# A helical minibinder against the ATP-cone domain of NrdR

Target, the ATP-cone domain of the transcriptional repressor NrdR from Dechloromonas aromatica: PQVVKKNGLRTEFSRAKLRASLELALRKRPVSIESVDAAVADIEERLLSAGEREVTTQQLGELVMRELKKLDKVAYIRFASVYRNFEDVDA

Starting minibinder, 94 residues: SRRILRRVARLFGLWDEIYDRASAKLARATGRRAARLRAQLAILDRLAVGLFRISWNLAIVDNDSPANKRRYRASLRSIRRGLRRTRRAVRRIN

A model of the two together, with the target as the first chain:
């Protein structure tokens, strides 16, 4: 699917970029390579099963946060401020 | 944006080195030495968040407009200074 960026630009979803982001978020955390690979696969599966042609960066961030919470609570808390879906900004 | 992301990767390499050194010292430290090392590790965590923010914004979220690239480069210079300061501090904790 395509990722719709903040400025409206569209780019193809990149598994490599997603994996790199997760690796950075989990830097020095006790999480196996296998667990990171599984999290990437789970995110890809959720994107495909939703059947949507486009996904927002907010939606992708929410999926990443869900996986981080499962993988490592410390990393989840540490990087929560970077992901934009933690508050009701449009309330 | 590839050049900025490569610089992020290089700075994470330096971060890794400092983190490993501080962790190794902490494993053998008690009392005030341990507290000082934990403080440096906390600084390292904040620097890692900064590096990750740049990477996530450039790779996933944001565009790479000239203004954004200038801001990210300035942030990287600031992070590098923070890393060098932390490296010196960790080295001085005996």
């Amino acid at each position: 699917p395509q990722v719709v960026k903040k400025n409206g630009l569209r780019t193809e979803f990149s598994r490599a970029k997603l994996r790199a982001s997760l690796e950075l978020a989990l830097r020095k955390r006790p999480v196996s390579i296998e667990s990171v690979d599984a999290a990437v696969a789970d995110i890809e599966e959720r994107l495909l099963s939703a059947g949507e042609r486009e996904v927002t960066t907010q939606q992708l961030g929410e999926l990443v946060m869900r996986e981080l919470k499962k993988l490592d609570k410390v990393a989840y808390i540490r990087f929560a401020s970077v992901y934009r879906n933690f508050e009701d900004v449009d309330a | 944006s590839r050049r900025i992301l490569r610089r992020v990767a290089r700075l994470f390499g330096l971060w890794d080195e400092i983190y490993d050194r501080a962790s190794a010292k902490l494993a053998r430290a008690t009392g005030r030495r341990a507290a000082r090392l934990r403080a440096q590790l906390a600084i390292l965590d904040r620097l890692a968040v900064g590096l990750f923010r740049i990477s996530w914004n450039l790779a996933i979220v944001d565009n790479d407009s000239p203004a954004n690239k200038r801001r990210y480069r300035a942030s990287l210079r600031s992070i590098r200074r923070g890393l060098r300061r932390t490296r010196r501090a960790v080295r001085r904790i005996n």

The site on the target combines nonpolar side chains, including Leu24, Val64, Phe79 and Val82, with basic ones, including Lys17, Arg27, Lys28 and Arg78. Helix 1 of the binder meets target Arg27 and Lys28 with aromatic and acidic residues. Helix 2 lays binder Val49, Phe52 and Trp56 against the nonpolar surface, and the loop that follows reaches target Lys5.

All structures and effects on binding described here are computed, not measured. Each design is made from, and compared with, the best one so far, called the template.

## Helix 2 and the adjoining loop

Here R53T is predicted to keep binding steady. Binder Arg53 rests against target Val82, whereas the shorter threonine only grazes it. That contact appears to contribute little, and the starting sequence remains the template.

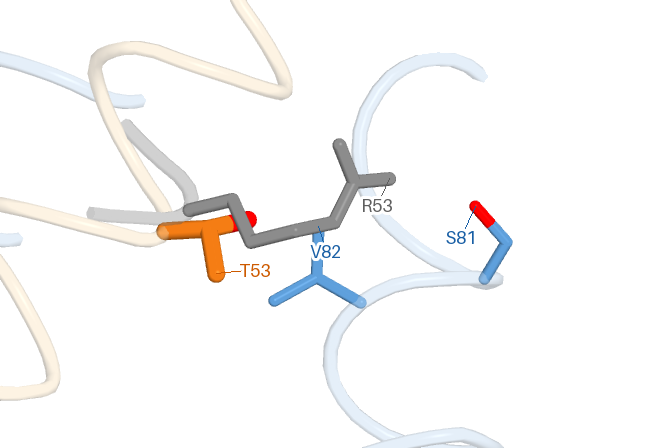
R53T beside target Ser81 and Val82, with the old side chain in gray, the new one in orange and target residues in blue. Throughout, dashed lines are the polar contacts of just the one model drawn; a bond that most other predictions lack is treated as absent in the text.

The bottom line on A59E is improved predicted binding. Binder Ala59 lies just within reach of target Lys17, and the glutamate lightly touches both Lys17 and Lys5. A carboxylate near these lysines plausibly supplies electrostatic attraction even without close packing. Other contacts shift as well: binder Trp56 trades target Tyr83 for Phe79, and binder Val61 gains target Phe86. A59E enters the template.

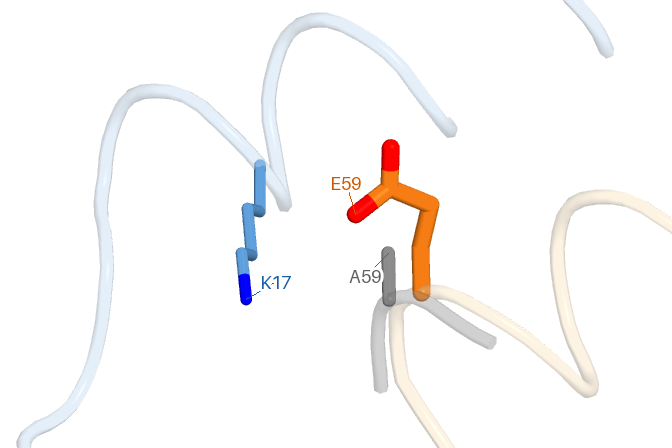
A59E shown with target Lys17.

When R53T is applied to this new template, predicted binding persists essentially unchanged. Threonine again gives up most of the contact with target Val82, and binder Val61 loses target Phe86. Neither loss seems costly, and the template keeps Arg53.

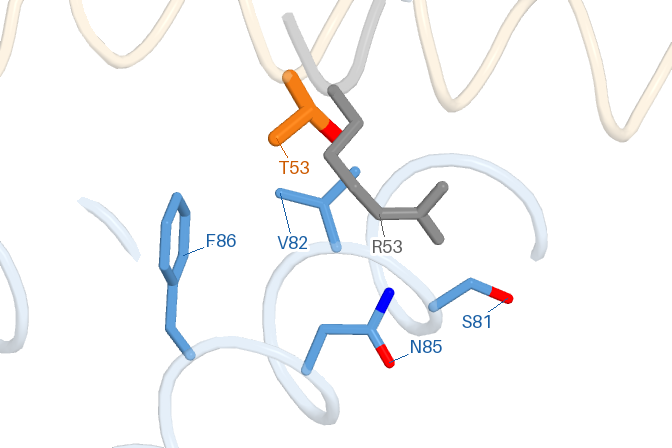
R53T shown with target Ser81, Val82, Asn85 and Phe86.

The W56Y mutant is classed as strongly affinity-reducing in the prediction. In the template, binder Trp56 sits against target Ser21, Phe79 and Val82. The tyrosine design cannot be placed reliably on the target, so its contacts are unknown. A reasonable inference is that the smaller phenol ring cannot replace the broad nonpolar face of the indole. Trp56 stays.

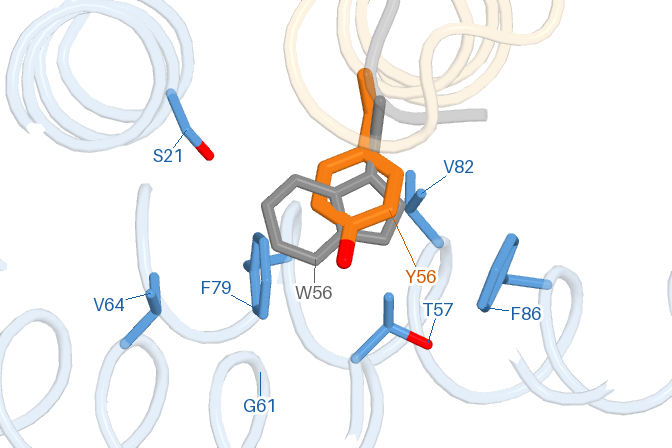
W56Y among target Ser21, Val64, Phe79, Val82 and Phe86.

The verdict on I43R+D62G is improved predicted binding. Binder position 43, in helix 2, makes no persistent target contact as either residue. In the loop, binder Asp62 leans on target Lys5, and glycine replaces this with a backbone hydrogen bond, a contact also seen in the starting design. Binder Asp45 and Val49 also gain packing against target Arg78 and Phe79, respectively. Glycine's flexibility may help the loop settle, but the two mutations cannot be credited separately. Both are carried forward.

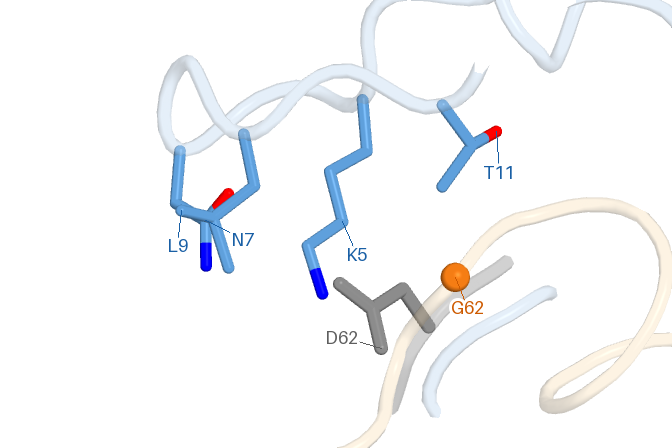
D62G shown with target Lys5, Asn7, Leu9 and Thr11.

## Salt bridges to the target's arginines

Here D16E lowers predicted binding. Binder Asp16, in helix 1, forms a salt bridge with target Arg27 and lies against Lys28. Glutamate preserves both interactions and adds packing against Arg27, so the contacts do not explain the decline. The extra methylene may make the same ion pair more costly to hold in place. The template retains Asp16.

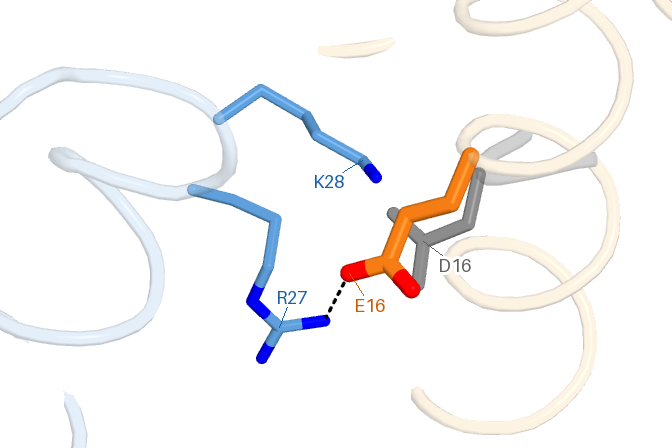
D16E beside target Arg27 and Lys28.

For D45F+I60V, the bottom line is much poorer predicted binding. Phenylalanine at binder position 45 still touches target Arg78 but cannot form the aspartate's salt bridge. Farther along helix 2, binder Ile60 contacts target Lys17 and Ser21, while the smaller valine meets target Leu60 instead. Either the lost charge pairing or the altered packing could be responsible, and neither mutation is kept.

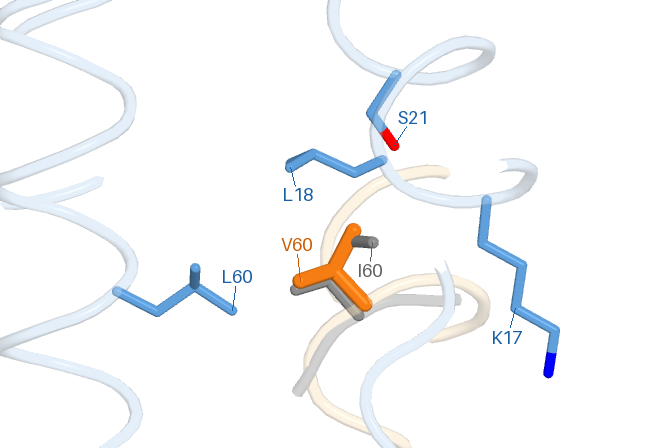
I60V shown with target Lys17, Leu18, Ser21 and Leu60.

## Around the target's Phe86 loop

With R53I in place, the hold on the target is expected to strengthen. Where binder Arg53 touches target Val82, isoleucine engages target Phe86 and Val89. Binder Asn57 gains a hydrogen bond to the backbone of target Phe86 and a contact with Glu87. Binder Phe52 also picks up target Phe86, while leaving Leu24, Val82 and Tyr83. Since threonine is neutral in earlier templates, the benefit probably comes from isoleucine's larger nonpolar surface more than from removing the charge. R53I joins the template.

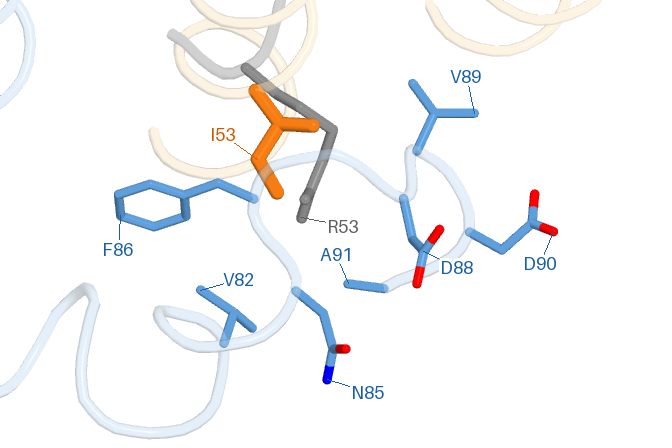
R53I shown with target Val82, Asn85, Phe86, Asp88 and Val89.

The prediction classes the F52H mutant as affinity-neutral. Binder Phe52 lies against target Ser21, Ala25, Phe79 and Phe86. Histidine keeps all but Phe86, adds Leu24 and Val82, and hydrogen-bonds to both the side chain and backbone of target Ser21. These gains may offset packing lost elsewhere, such as that of binder Trp56 against target Val64. The template keeps Phe52.

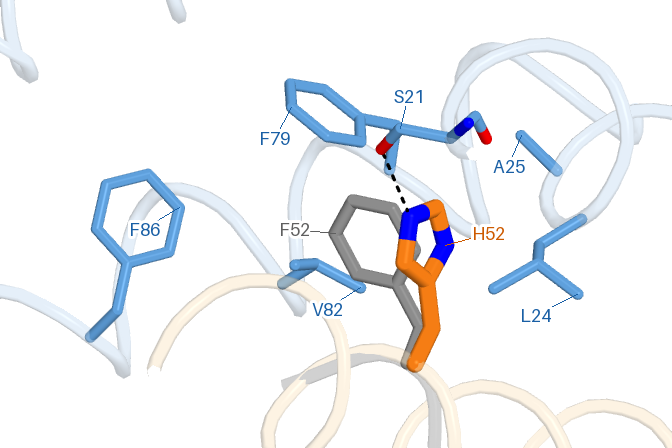
F52H among target Ser21, Leu24, Ala25, Phe79, Val82 and Phe86.

The computed verdict on D16E+S55Q is reduced binding. Binder Glu16 again maintains the salt bridge to target Arg27. Binder Ser55 scarcely reaches target Leu24, whereas glutamine rests against it and hydrogen-bonds to target Ser21. Hydrogen bonds to target Asp88 also appear, but binder Tyr72 loses target Val89, and binder Glu59 loses the salt bridge that it makes to target Lys17 in this template. Because D16E alone is unfavorable in an earlier template, the effect of S55Q remains uncertain. Both are set aside.

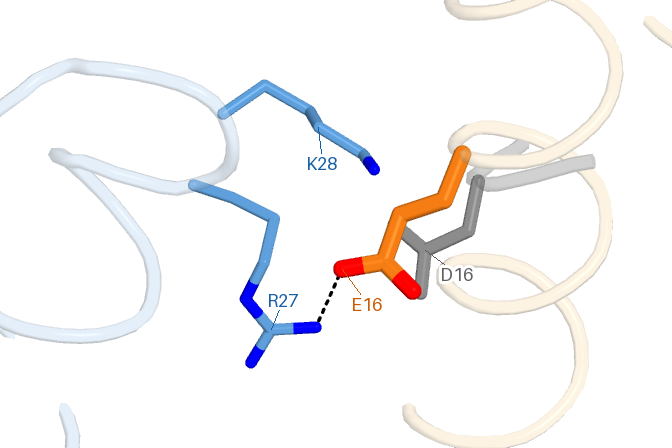
D16E, in the design that also carries S55Q, beside target Arg27 and Lys28.

Here N57H is predicted to lower binding. Binder Asn57 hydrogen-bonds to the backbone of target Phe86 and touches Glu87; histidine bonds to the backbone of target Asn85 instead. Binder Val61 and Tyr72 also lose target Glu87 and Val89, respectively. The small amide seems better able than the ring to hold this loop against the binder, and Asn57 remains.

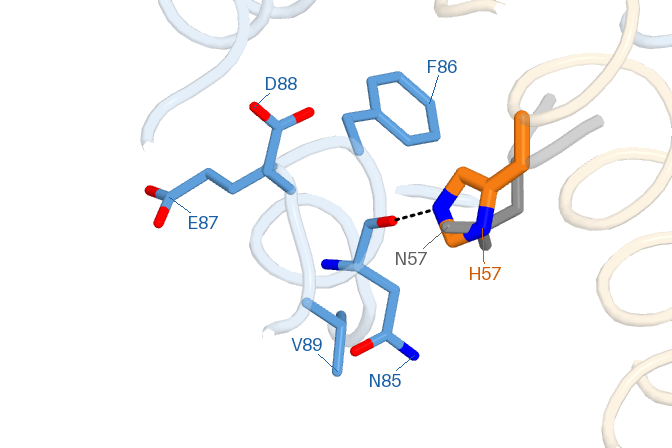
N57H alongside the target segment from Asn85 to Val89.

The bottom line on V61Y+S75W is far poorer modelled binding. Tyrosine at binder position 61 keeps valine's contact with target Thr57 but loses Glu87. In helix 3, binder Ser75 brushes target Val89, while tryptophan finds no stable partner. The binder shifts on the target, and its Asp45, Val49 and Phe52 lose packing against target Arg78, Phe79 and Phe86, although new contacts form with target Leu24 and Val82. Added bulk at either position could cause the displacement. The template is unchanged.

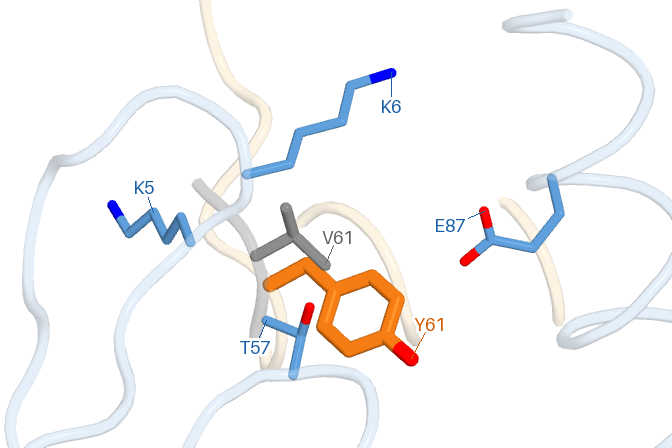
V61Y shown with target Lys5, Lys6, Thr57 and Glu87.

## Nonpolar contacts beside basic residues

When V49L is applied, predicted binding weakens sharply. Binder Val49 fits against target Arg78 and Phe79, whereas leucine contacts Phe79 and Val82 and leaves Arg78. Binder Tyr72 also loses target Val89. Both side chains are nonpolar, so shape is the likely issue: the compact, beta-branched valine may suit a space that the longer leucine does not. Val49 is retained.

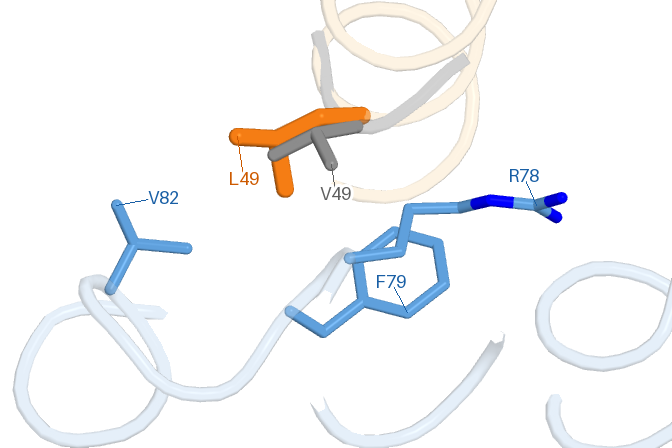
V49L beside target Arg78, Phe79 and Val82.

The F12K mutant falls in the strongly affinity-reducing class, as computed. Binder Phe12, in helix 1, covers target Leu24 and Arg27. Lysine reaches the same residues but places a positive charge close to the arginine. Repulsion and the loss of the aromatic face probably both contribute, and new contacts between binder Asn57 and target Asp88 do not compensate. Phe12 stays.

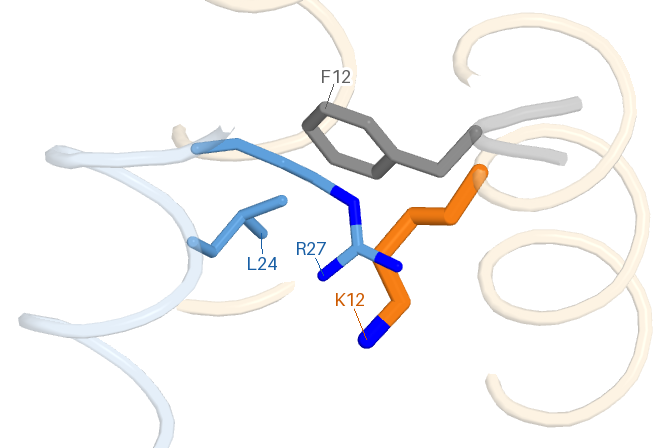
F12K beside target Leu24 and Arg27.

The verdict on I60T+V61I is greatly reduced predicted binding. Binder Ile60 rests on target Lys17, while threonine instead hydrogen-bonds to target Ser21. Isoleucine at binder position 61 preserves the contacts with target Thr57 and Glu87 and adds a backbone hydrogen bond to target Lys5. The salt bridge from binder Glu59 to target Lys17 disappears. Releasing that lysine may outweigh the new hydrogen bonds, though neither mutation is tested alone. The pair is not adopted.

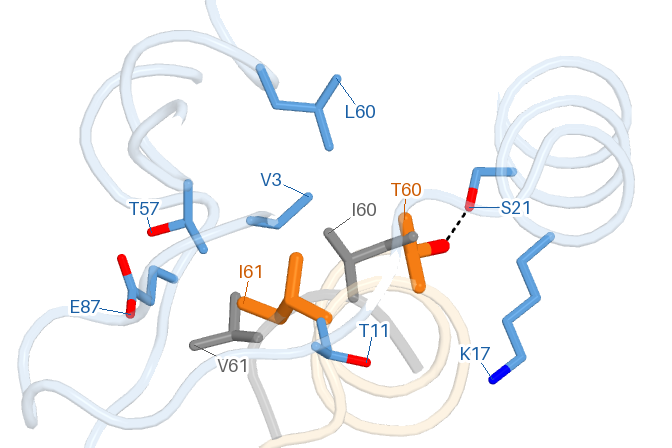
I60T+V61I shown with target Lys17, Ser21, Thr57, Leu60 and Glu87.

Here I60Y lowers predicted binding by a wide margin. The tyrosine keeps isoleucine's contact with target Lys17, reaches target Leu60 and hydrogen-bonds to the backbone of target Leu18. Elsewhere, binder Trp56, Phe52 and Asp45 lose packing against target Leu60, Phe86 and Arg78, respectively. The large ring may win its local contacts at the expense of the fit along helix 2. The template keeps Ile60.

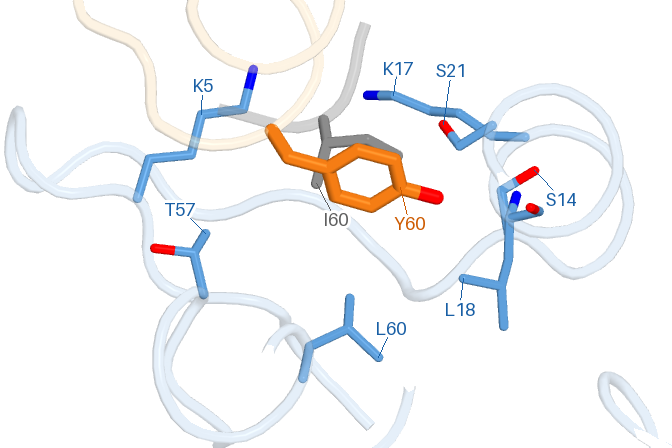
I60Y among target Lys17, Leu18, Ser21, Thr57 and Leu60.

## The interface as a whole

The best design carries I43R+R53I+A59E+D62G. It is predicted to bind far better than the starting minibinder, and its interface is modelled with confidence.

Its sequence is: SRRILRRVARLFGLWDEIYDRASAKLARATGRRAARLRAQLARLDRLAVGLFIISWNLEIVGNDSPANKRRYRASLRSIRRGLRRTRRAVRRIN

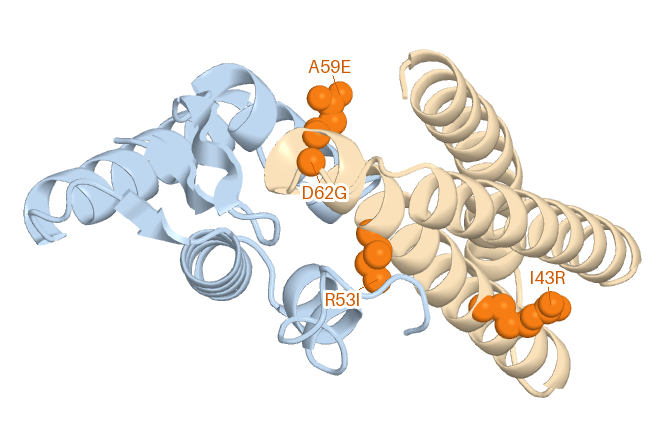
The whole complex, with the target in pale blue, the binder in pale orange and the side chains changed by I43R+R53I+A59E+D62G as orange spheres.

The predictions favor a closely fitted nonpolar face on binder helix 2: compact valine at 49, isoleucine at 53 toward target Phe86 and Val89, the broad ring of tryptophan at 56, and isoleucine at 60. Binder position 52 accepts phenylalanine or histidine, while asparagine at 57 suits the backbone of the target's Phe86 loop.

Around this face, they favor acidic and aromatic partners for the target's basic residues. Binder Asp16, Asp20, Asp45 and Glu59 pair with target Arg27, Lys28, Arg78 and Lys17, respectively, and binder Phe12, Trp15 and Tyr19 cover the region around target Arg27 and Lys28. Of these, Trp15, Tyr19 and Asp20 are not varied. Binder Arg43 and Gly62 are supported only as a pair.

The predictions disfavor lysine facing target Arg27, a longer acid at binder position 16, tyrosine at 56, histidine at 57, and extra bulk at 49 or 60. On this surface, they tend to reward preserving the existing packing and charge pairs over adding hydrogen bonds that disturb them.